A tyrosine flanked by a glutamate and an arginine lies at the heart of this site on the core-binding domain of the Staphylococcus aureus tyrosine recombinase XerC, presenting an aromatic ring between opposite charges. An antibody Fv against this surface was altered stepwise, each design being built on and compared with the best so far, termed the reference. All structures and shifts in binding described here were computed, not observed experimentally.

Target sequence: MNHIQDAFLNTLKVERNFSEHTLKSYQDDLIQFNQFLEQEHLELNTFEYRDARNYLSYLYSNHLKRTSVSRKISTLRTFYEYWM

Starting Fv: VH: QVQLVQSGAEVKKPGASVKVSCKASGYTFTSNGIHWVRQAPGQGLEWMGYIRPYYGTTKYHQNFKDRVTMTRDTSISTAYMELSRLRSDDTAVYYCARYGGPSPDGSFFHYWGQGTTVTVSS VL: DIVMSQSPSSLSASVGDRVTITCKSSQSLYDYFFGGNNLAWYQQKPGKSPKLLIYWASNLQSGVPDRFSGSGSGTDFTLTISSLQPEDFATYYCQQDTDTVTFGQGTKLEIK

Numbering runs sequentially along each chain; antibody residues are marked heavy or light, and all others belong to the target. Initially, light Asp31, Phe34, Asn38 and Trp56 surrounded the target's Tyr49. Nearby, salt bridges joined light Asp97 to Arg50 and heavy Arg52 to Asp51.

## Design 1: heavy Y99F

Heavy Y99F, in CDR-H3, was disfavored by the calculation. The tyrosine had rested against Arg50, whereas the phenylalanine lay against Glu48 and Tyr49, and heavy Tyr50 also lost its hold on Arg50. The hydroxyl may have helped seat the ring in these charged surroundings.

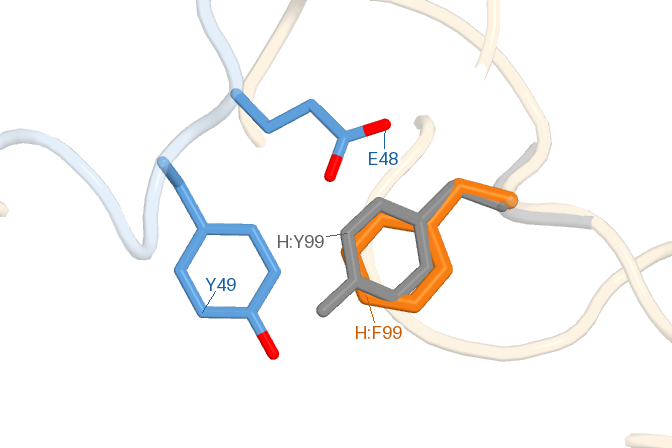
Heavy Y99F, with the old binder overlaid on the new pose, shows the old side chain in gray, the new in orange, and target Glu48 and Tyr49 in blue. The close-ups each come from a single predicted structure, whose polar contacts are dashed; the text goes by what most predictions agree on, which may be fewer bonds.

## Design 2: heavy S31L

With heavy S31L in CDR-H1, predicted affinity fell. Leucine settled against Asn45, which serine had only grazed, but heavy Tyr99 left Arg50, heavy Ser107 left Tyr49, and heavy Asp105 approached the like-charged Glu81. These disturbances probably outweighed the local gain.

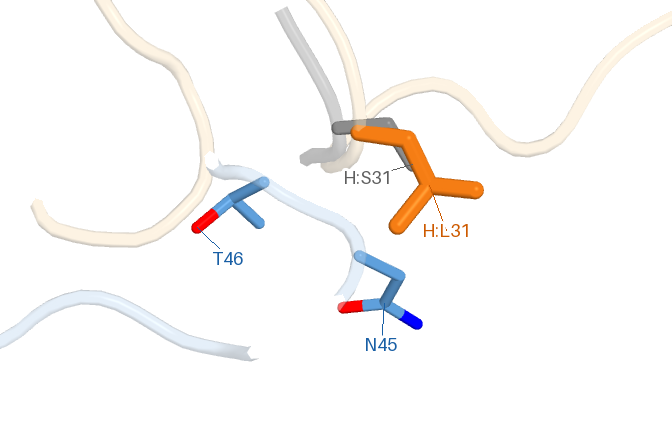
Heavy S31L is shown beside target Asn45 and Thr46.

## Design 3: heavy G100T

The design carrying heavy G100T in CDR-H3 was predicted to bind better and became the reference. Glycine had made no stable contact, and threonine scarcely reached Asn45, but the binding pose moved. The backbone of heavy Ser31 gained a hydrogen bond to Thr46 and heavy Arg52 met Glu48, while heavy Gly33 lost its bond to Glu48. The benefit was probably indirect, with a branched residue restricting a flexible loop.

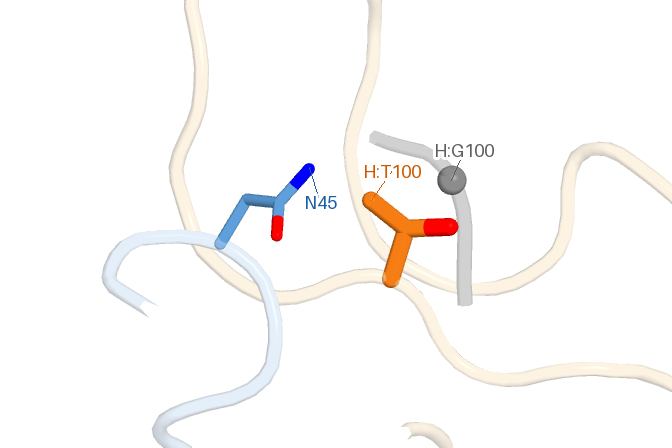
Heavy G100T appears near target Asn45, with the old binder overlaid on the new pose.

## Design 4: heavy Y55H + light Y30D

Predicted affinity rose slightly with heavy Y55H + light Y30D, in CDR-H2 and CDR-L1, and both were kept. The histidine only skirted Gln39, Glu40 and His41, giving up the tyrosine's packing on His41. The aspartate, like its predecessor, hardly met Arg77, although light Asp31 gained a backbone hydrogen bond to that arginine and light Tyr32 reached Ile73. Negative charge near Arg77 may have helped, but neither change was tested alone.

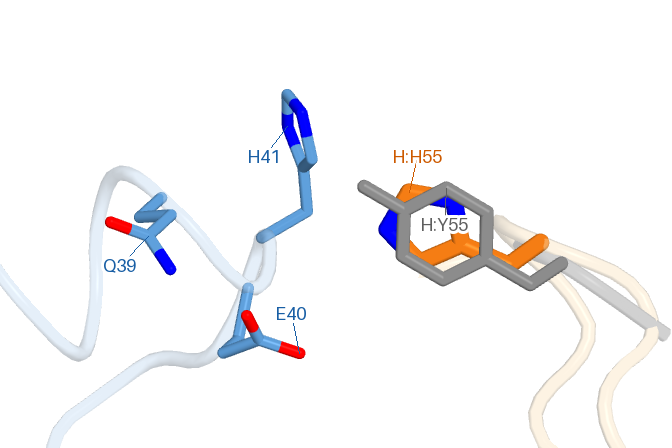
Heavy Y55H is drawn with target Gln39, Glu40 and His41.

## Design 5: light Y32F

Light Y32F, in CDR-L1, left predicted binding essentially unchanged and was not adopted. The ring stayed on Ile73 and added Tyr49 and Leu56, while its backbone hydrogen bond to Arg77 gave way to one from light Phe33. The hydroxyl thus appeared dispensable.

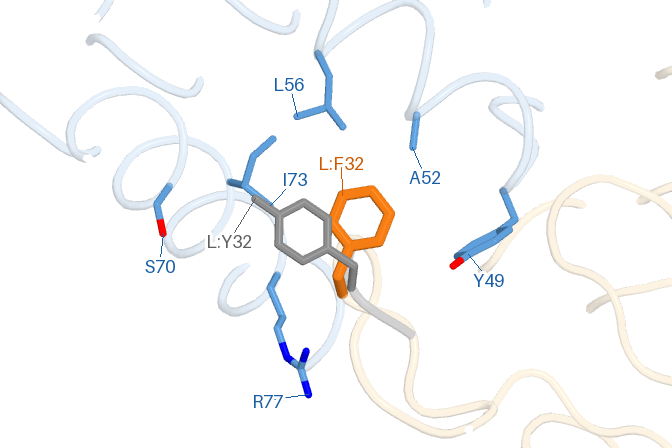
Light Y32F is shown among target Tyr49, Leu56, Ile73 and Arg77.

## Design 6: heavy P102T + light V101M

The calculation favored heavy P102T + light V101M, in CDR-H3 and CDR-L3, and the pair entered the reference. Threonine preserved proline's contacts with Tyr80 and Met84 and formed main-chain hydrogen bonds with Asn45 and Phe47, replacing the bond from heavy Gly101 to Asn45. Unlike proline, it has a backbone NH to donate. Methionine, like valine, only brushed Arg50. This comparison alone could not apportion the gain.

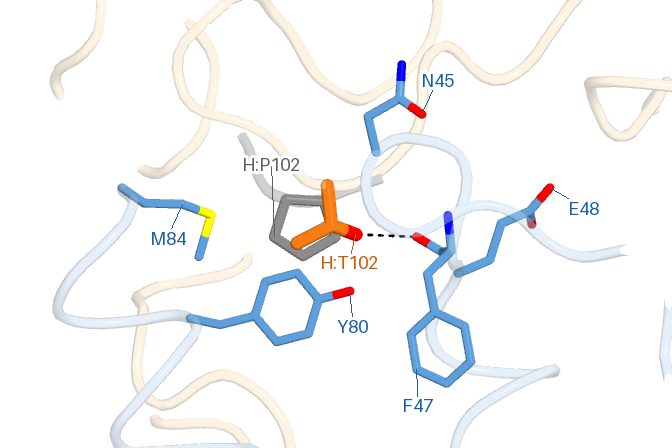
Heavy P102T is shown with target Asn45, Phe47, Tyr80 and Met84.

## Design 7: heavy G101H

Heavy G101H, in CDR-H3, probably lowered predicted affinity and was set aside. Where glycine had made only glancing contact, histidine lay against Tyr80 and bonded to Asn45 through its backbone. Heavy Thr102, however, lost its hydrogen bonds to Asn45 and Phe47, suggesting that the larger residue was accommodated at its neighbor's expense.

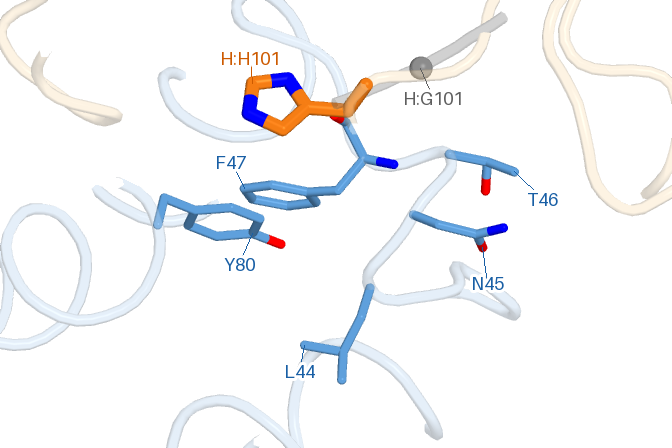
Heavy G101H appears beside target Asn45, Phe47 and Tyr80.

## Design 8: heavy T102P

The CDR-H3 reversion heavy T102P was predicted to bind about as well as the reference, which kept its threonine. Proline still touched Tyr80 and Met84, and although the threonine's hydrogen bonds vanished, heavy Gly101 recovered its bond to Asn45. By inference, light V101M had supplied most of the gain in design 6, for reasons its slight contact did not explain.

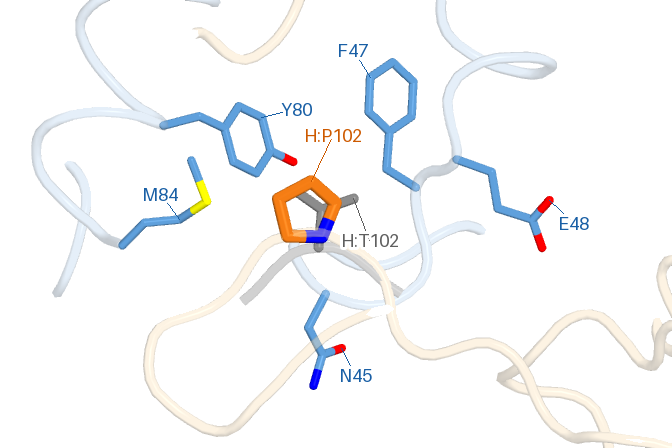
Heavy T102P is drawn with target Asn45, Phe47, Tyr80 and Met84.

## Design 9: light W56E

Predicted affinity fell sharply with light W56E in CDR-L2. Tryptophan had covered Met84, whereas glutamate lay against Tyr49 and hydrogen-bonded to it. Heavy Thr102 also lost its main-chain bond with Phe47. A new polar contact apparently could not compensate for replacing a broad aromatic surface with a charge beside methionine.

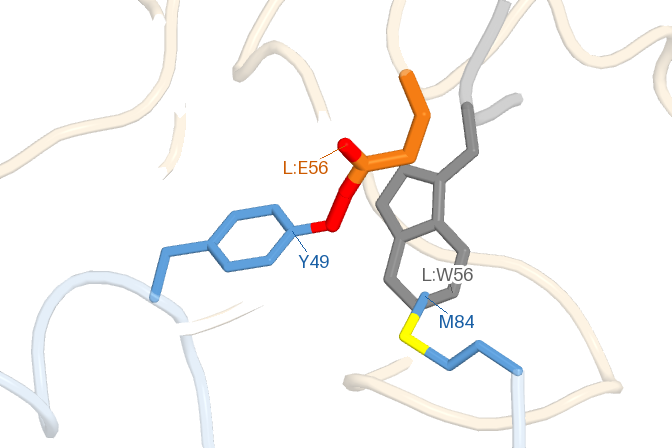
Light W56E is shown with target Tyr49 and Met84.

## Design 10: heavy Y99F + light D99S

Heavy Y99F + light D99S, in CDR-H3 and CDR-L3, was strongly disfavored by the calculation. The heavy-chain ring remained on Glu48, but serine could not maintain the aspartate's salt bridge to Arg53, and heavy His35 lost its hydrogen bond to Glu48. Losing the charge pair plausibly mattered, although heavy Y99F had been unfavorable in an earlier background and may have shared responsibility.

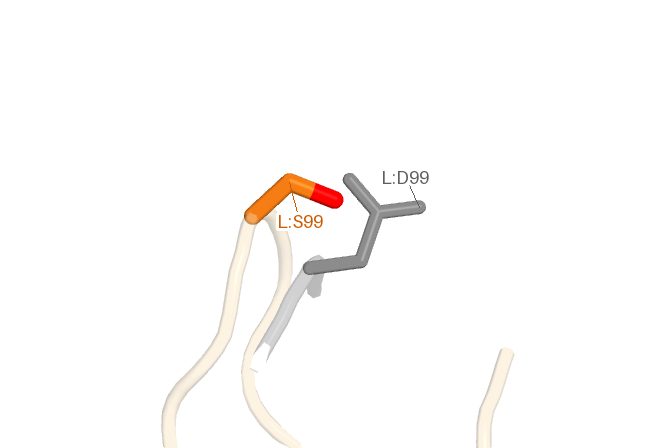
Light D99S appears with the old binder overlaid on the new pose and no target residue near enough to draw.

## Design 11: heavy H35N + R52N

With heavy H35N + R52N, in CDR-H1 and CDR-H2, the Fv was predicted to bind far worse. The histidine had hydrogen-bonded to Glu48, while the arginine had paired with Glu48 and Asp51, touched Leu42 and bonded to the Thr46 backbone. The new complex could not be placed reliably, leaving its contacts unknown. Short, neutral asparagines presumably served this acidic patch poorly, though their separate effects were unresolved.

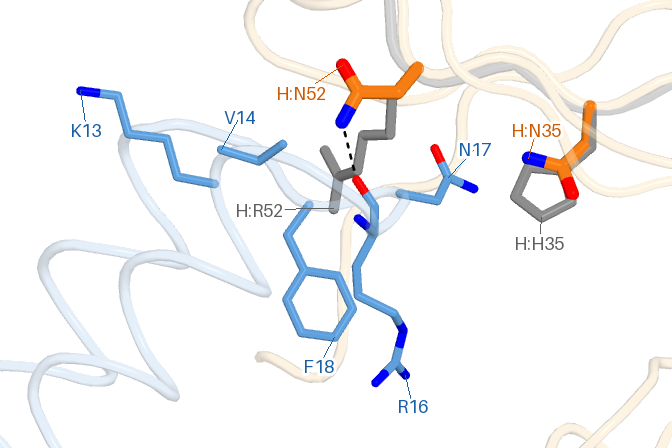
Heavy H35N + R52N is drawn with target Lys13, Val14, Arg16, Asn17 and Phe18, the old binder overlaid on the new pose.

## Design 12: heavy S103V

Heavy S103V, in CDR-H3, caused a large fall in predicted affinity. Serine had fitted against Asn45 and Trp83; valine met Phe47 instead, in a shifted pose. Some starting contacts returned, but heavy Ser31 and His35 lost their hydrogen bonds to Thr46 and Glu48, respectively. A branched, nonpolar side chain may not have fitted the serine's niche.

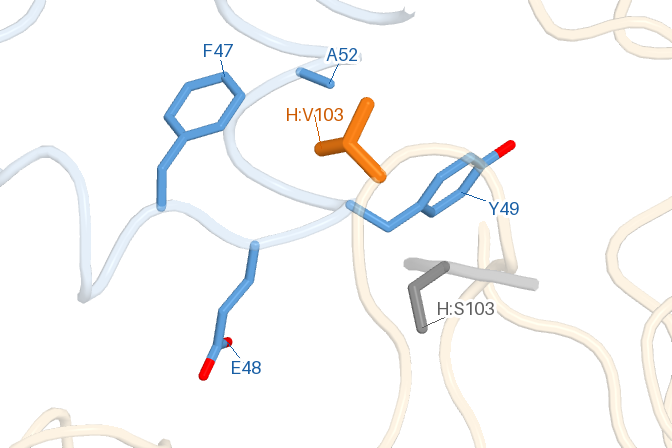
Heavy S103V appears with target Phe47, Glu48, Tyr49 and Ala52, the old binder overlaid on the new pose.

## Design 13: light D97R

The calculation strongly disfavored light D97R, a charge reversal in CDR-L3. The aspartate's salt bridge to Arg50 disappeared, and the new arginine lay against Tyr49. Heavy Lys59 also came close to Arg50, so that target residue had lost a counter-charge and gained a positive neighbor, a likely source of the penalty.

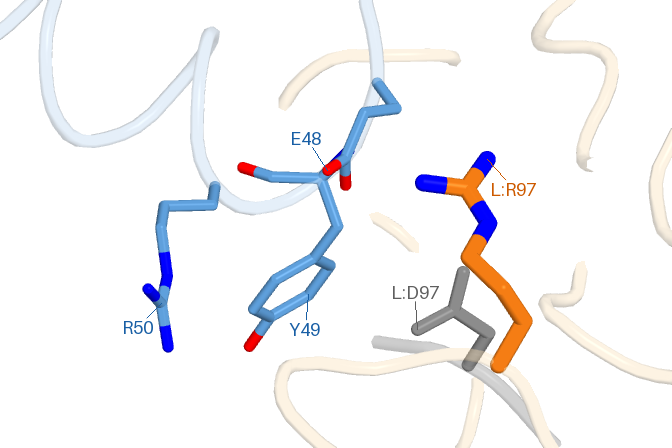
Light D97R is shown beside target Glu48, Tyr49 and Arg50.

## Design 14: light M101T

Predicted affinity rose with light M101T in CDR-L3, and this design became the reference. Threonine hydrogen-bonded to Arg50, which methionine and the original valine had merely brushed. Heavy His55 also gained a bond to the Glu40 backbone, although light Asp97 drew near the like-charged Glu48. A small hydroxyl-bearing residue seemed to suit the arginine better than either nonpolar one.

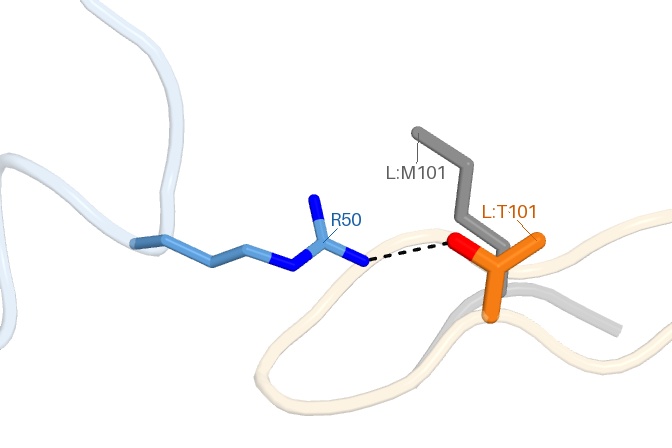
Light M101T is drawn beside target Arg50.

## Design 15: light D30E + D97R

Light D30E + D97R, in CDR-L1 and CDR-L3, gave much worse predicted binding. In the reference, light Asp30 had come to form a salt bridge with Arg77, but the longer glutamate found no lasting partner. The arginine paired with Glu48, replacing a repulsion while sacrificing the bridge to Arg50. Together with design 13, this suggested that pairing with Arg50 mattered more; the glutamate's own cost remained uncertain.

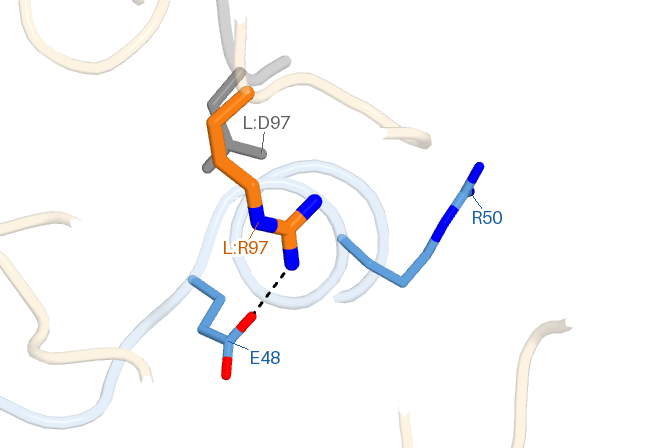
Light D97R appears with target Glu48 and Arg50.

## Design 16: light Y32S + T98I

Combining light Y32S + T98I, in CDR-L1 and CDR-L3, lowered predicted affinity steeply. Serine barely reached Ile73, on which the tyrosine had rested. Isoleucine stayed against Tyr49 but lacked the threonine's backbone hydrogen bond to Arg50. Lost aromatic packing, a displaced CDR-L3 backbone, or both could have been responsible.

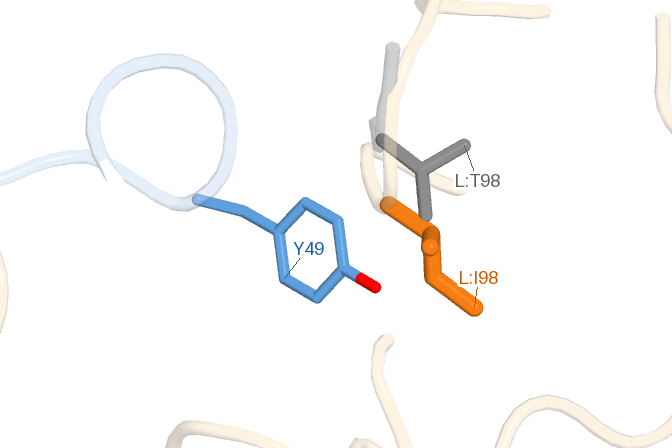
Light T98I is shown beside target Tyr49.

## Design 17: heavy G33D

Heavy G33D, in CDR-H1, was heavily disfavored by the calculation. Glycine had sat at the fringe of Glu48; aspartate gained a salt bridge to Arg50 but placed its charge beside that glutamate. Heavy Ser31 lost its hydrogen bonds to Glu43 and Thr46, and heavy Asn32 left Thr46. Repulsion and added bulk probably unseated the loop.

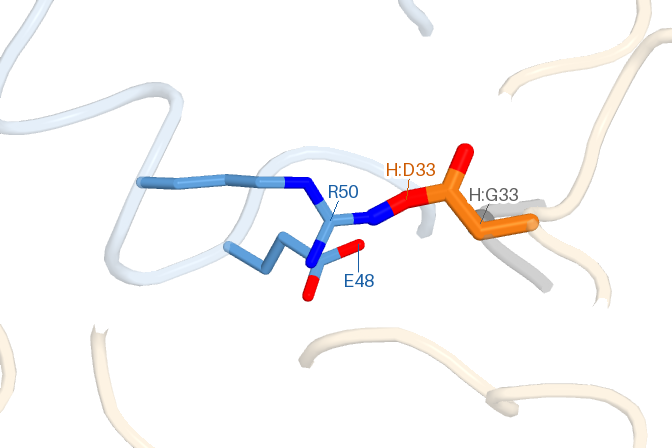
Heavy G33D is drawn with target Glu48 and Arg50.

## The resulting interface

Design 14 was the best overall and was predicted to bind far better than the starting Fv, with a confidently modelled interface. Relative to the start, it carried heavy Y55H + G100T + P102T and light Y30D + V101T.

Final Fv: VH: QVQLVQSGAEVKKPGASVKVSCKASGYTFTSNGIHWVRQAPGQGLEWMGYIRPYHGTTKYHQNFKDRVTMTRDTSISTAYMELSRLRSDDTAVYYCARYTGTSPDGSFFHYWGQGTTVTVSS VL: DIVMSQSPSSLSASVGDRVTITCKSSQSLDDYFFGGNNLAWYQQKPGKSPKLLIYWASNLQSGVPDRFSGSGSGTDFTLTISSLQPEDFATYYCQQDTDTTTFGQGTKLEIK

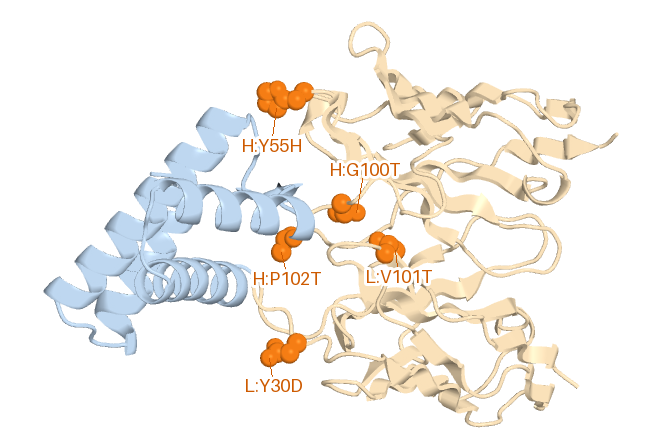
The whole final complex shows the target in pale blue and the binder in pale orange, with side chains that differ from the start as orange spheres.

Overall, the predictions favored a binder that matched the target's charges locally. On the basic side, this meant light Asp97 and the hydroxyl of light Thr101 at Arg50, with light Asp99 at Arg53 and light Asp30 at Arg77. On the acidic side, it meant heavy His35 and Tyr99 at Glu48 and heavy Arg52 at Asp51. Support for light Asp30 and Asp99 and for heavy His35 and Arg52 came only from paired changes.

Aromatic side chains covered the nonpolar surface in the favored model: light Trp56 on Met84, tyrosine or phenylalanine at light 32 on Ile73, and the unvaried light Phe33 and Phe34 around Tyr49. In CDR-H3, the calculation preferred threonine at heavy 100, serine at heavy 103 and probably glycine at heavy 101, while accepting proline or threonine at heavy 102.

The predictions argued against positive charge at light 97, acidic residues at light 56 or heavy 33, and larger nonpolar groups at heavy 31 or 103. A new salt bridge or hydrogen bond was no assurance of better predicted binding when it came at the expense of established contacts.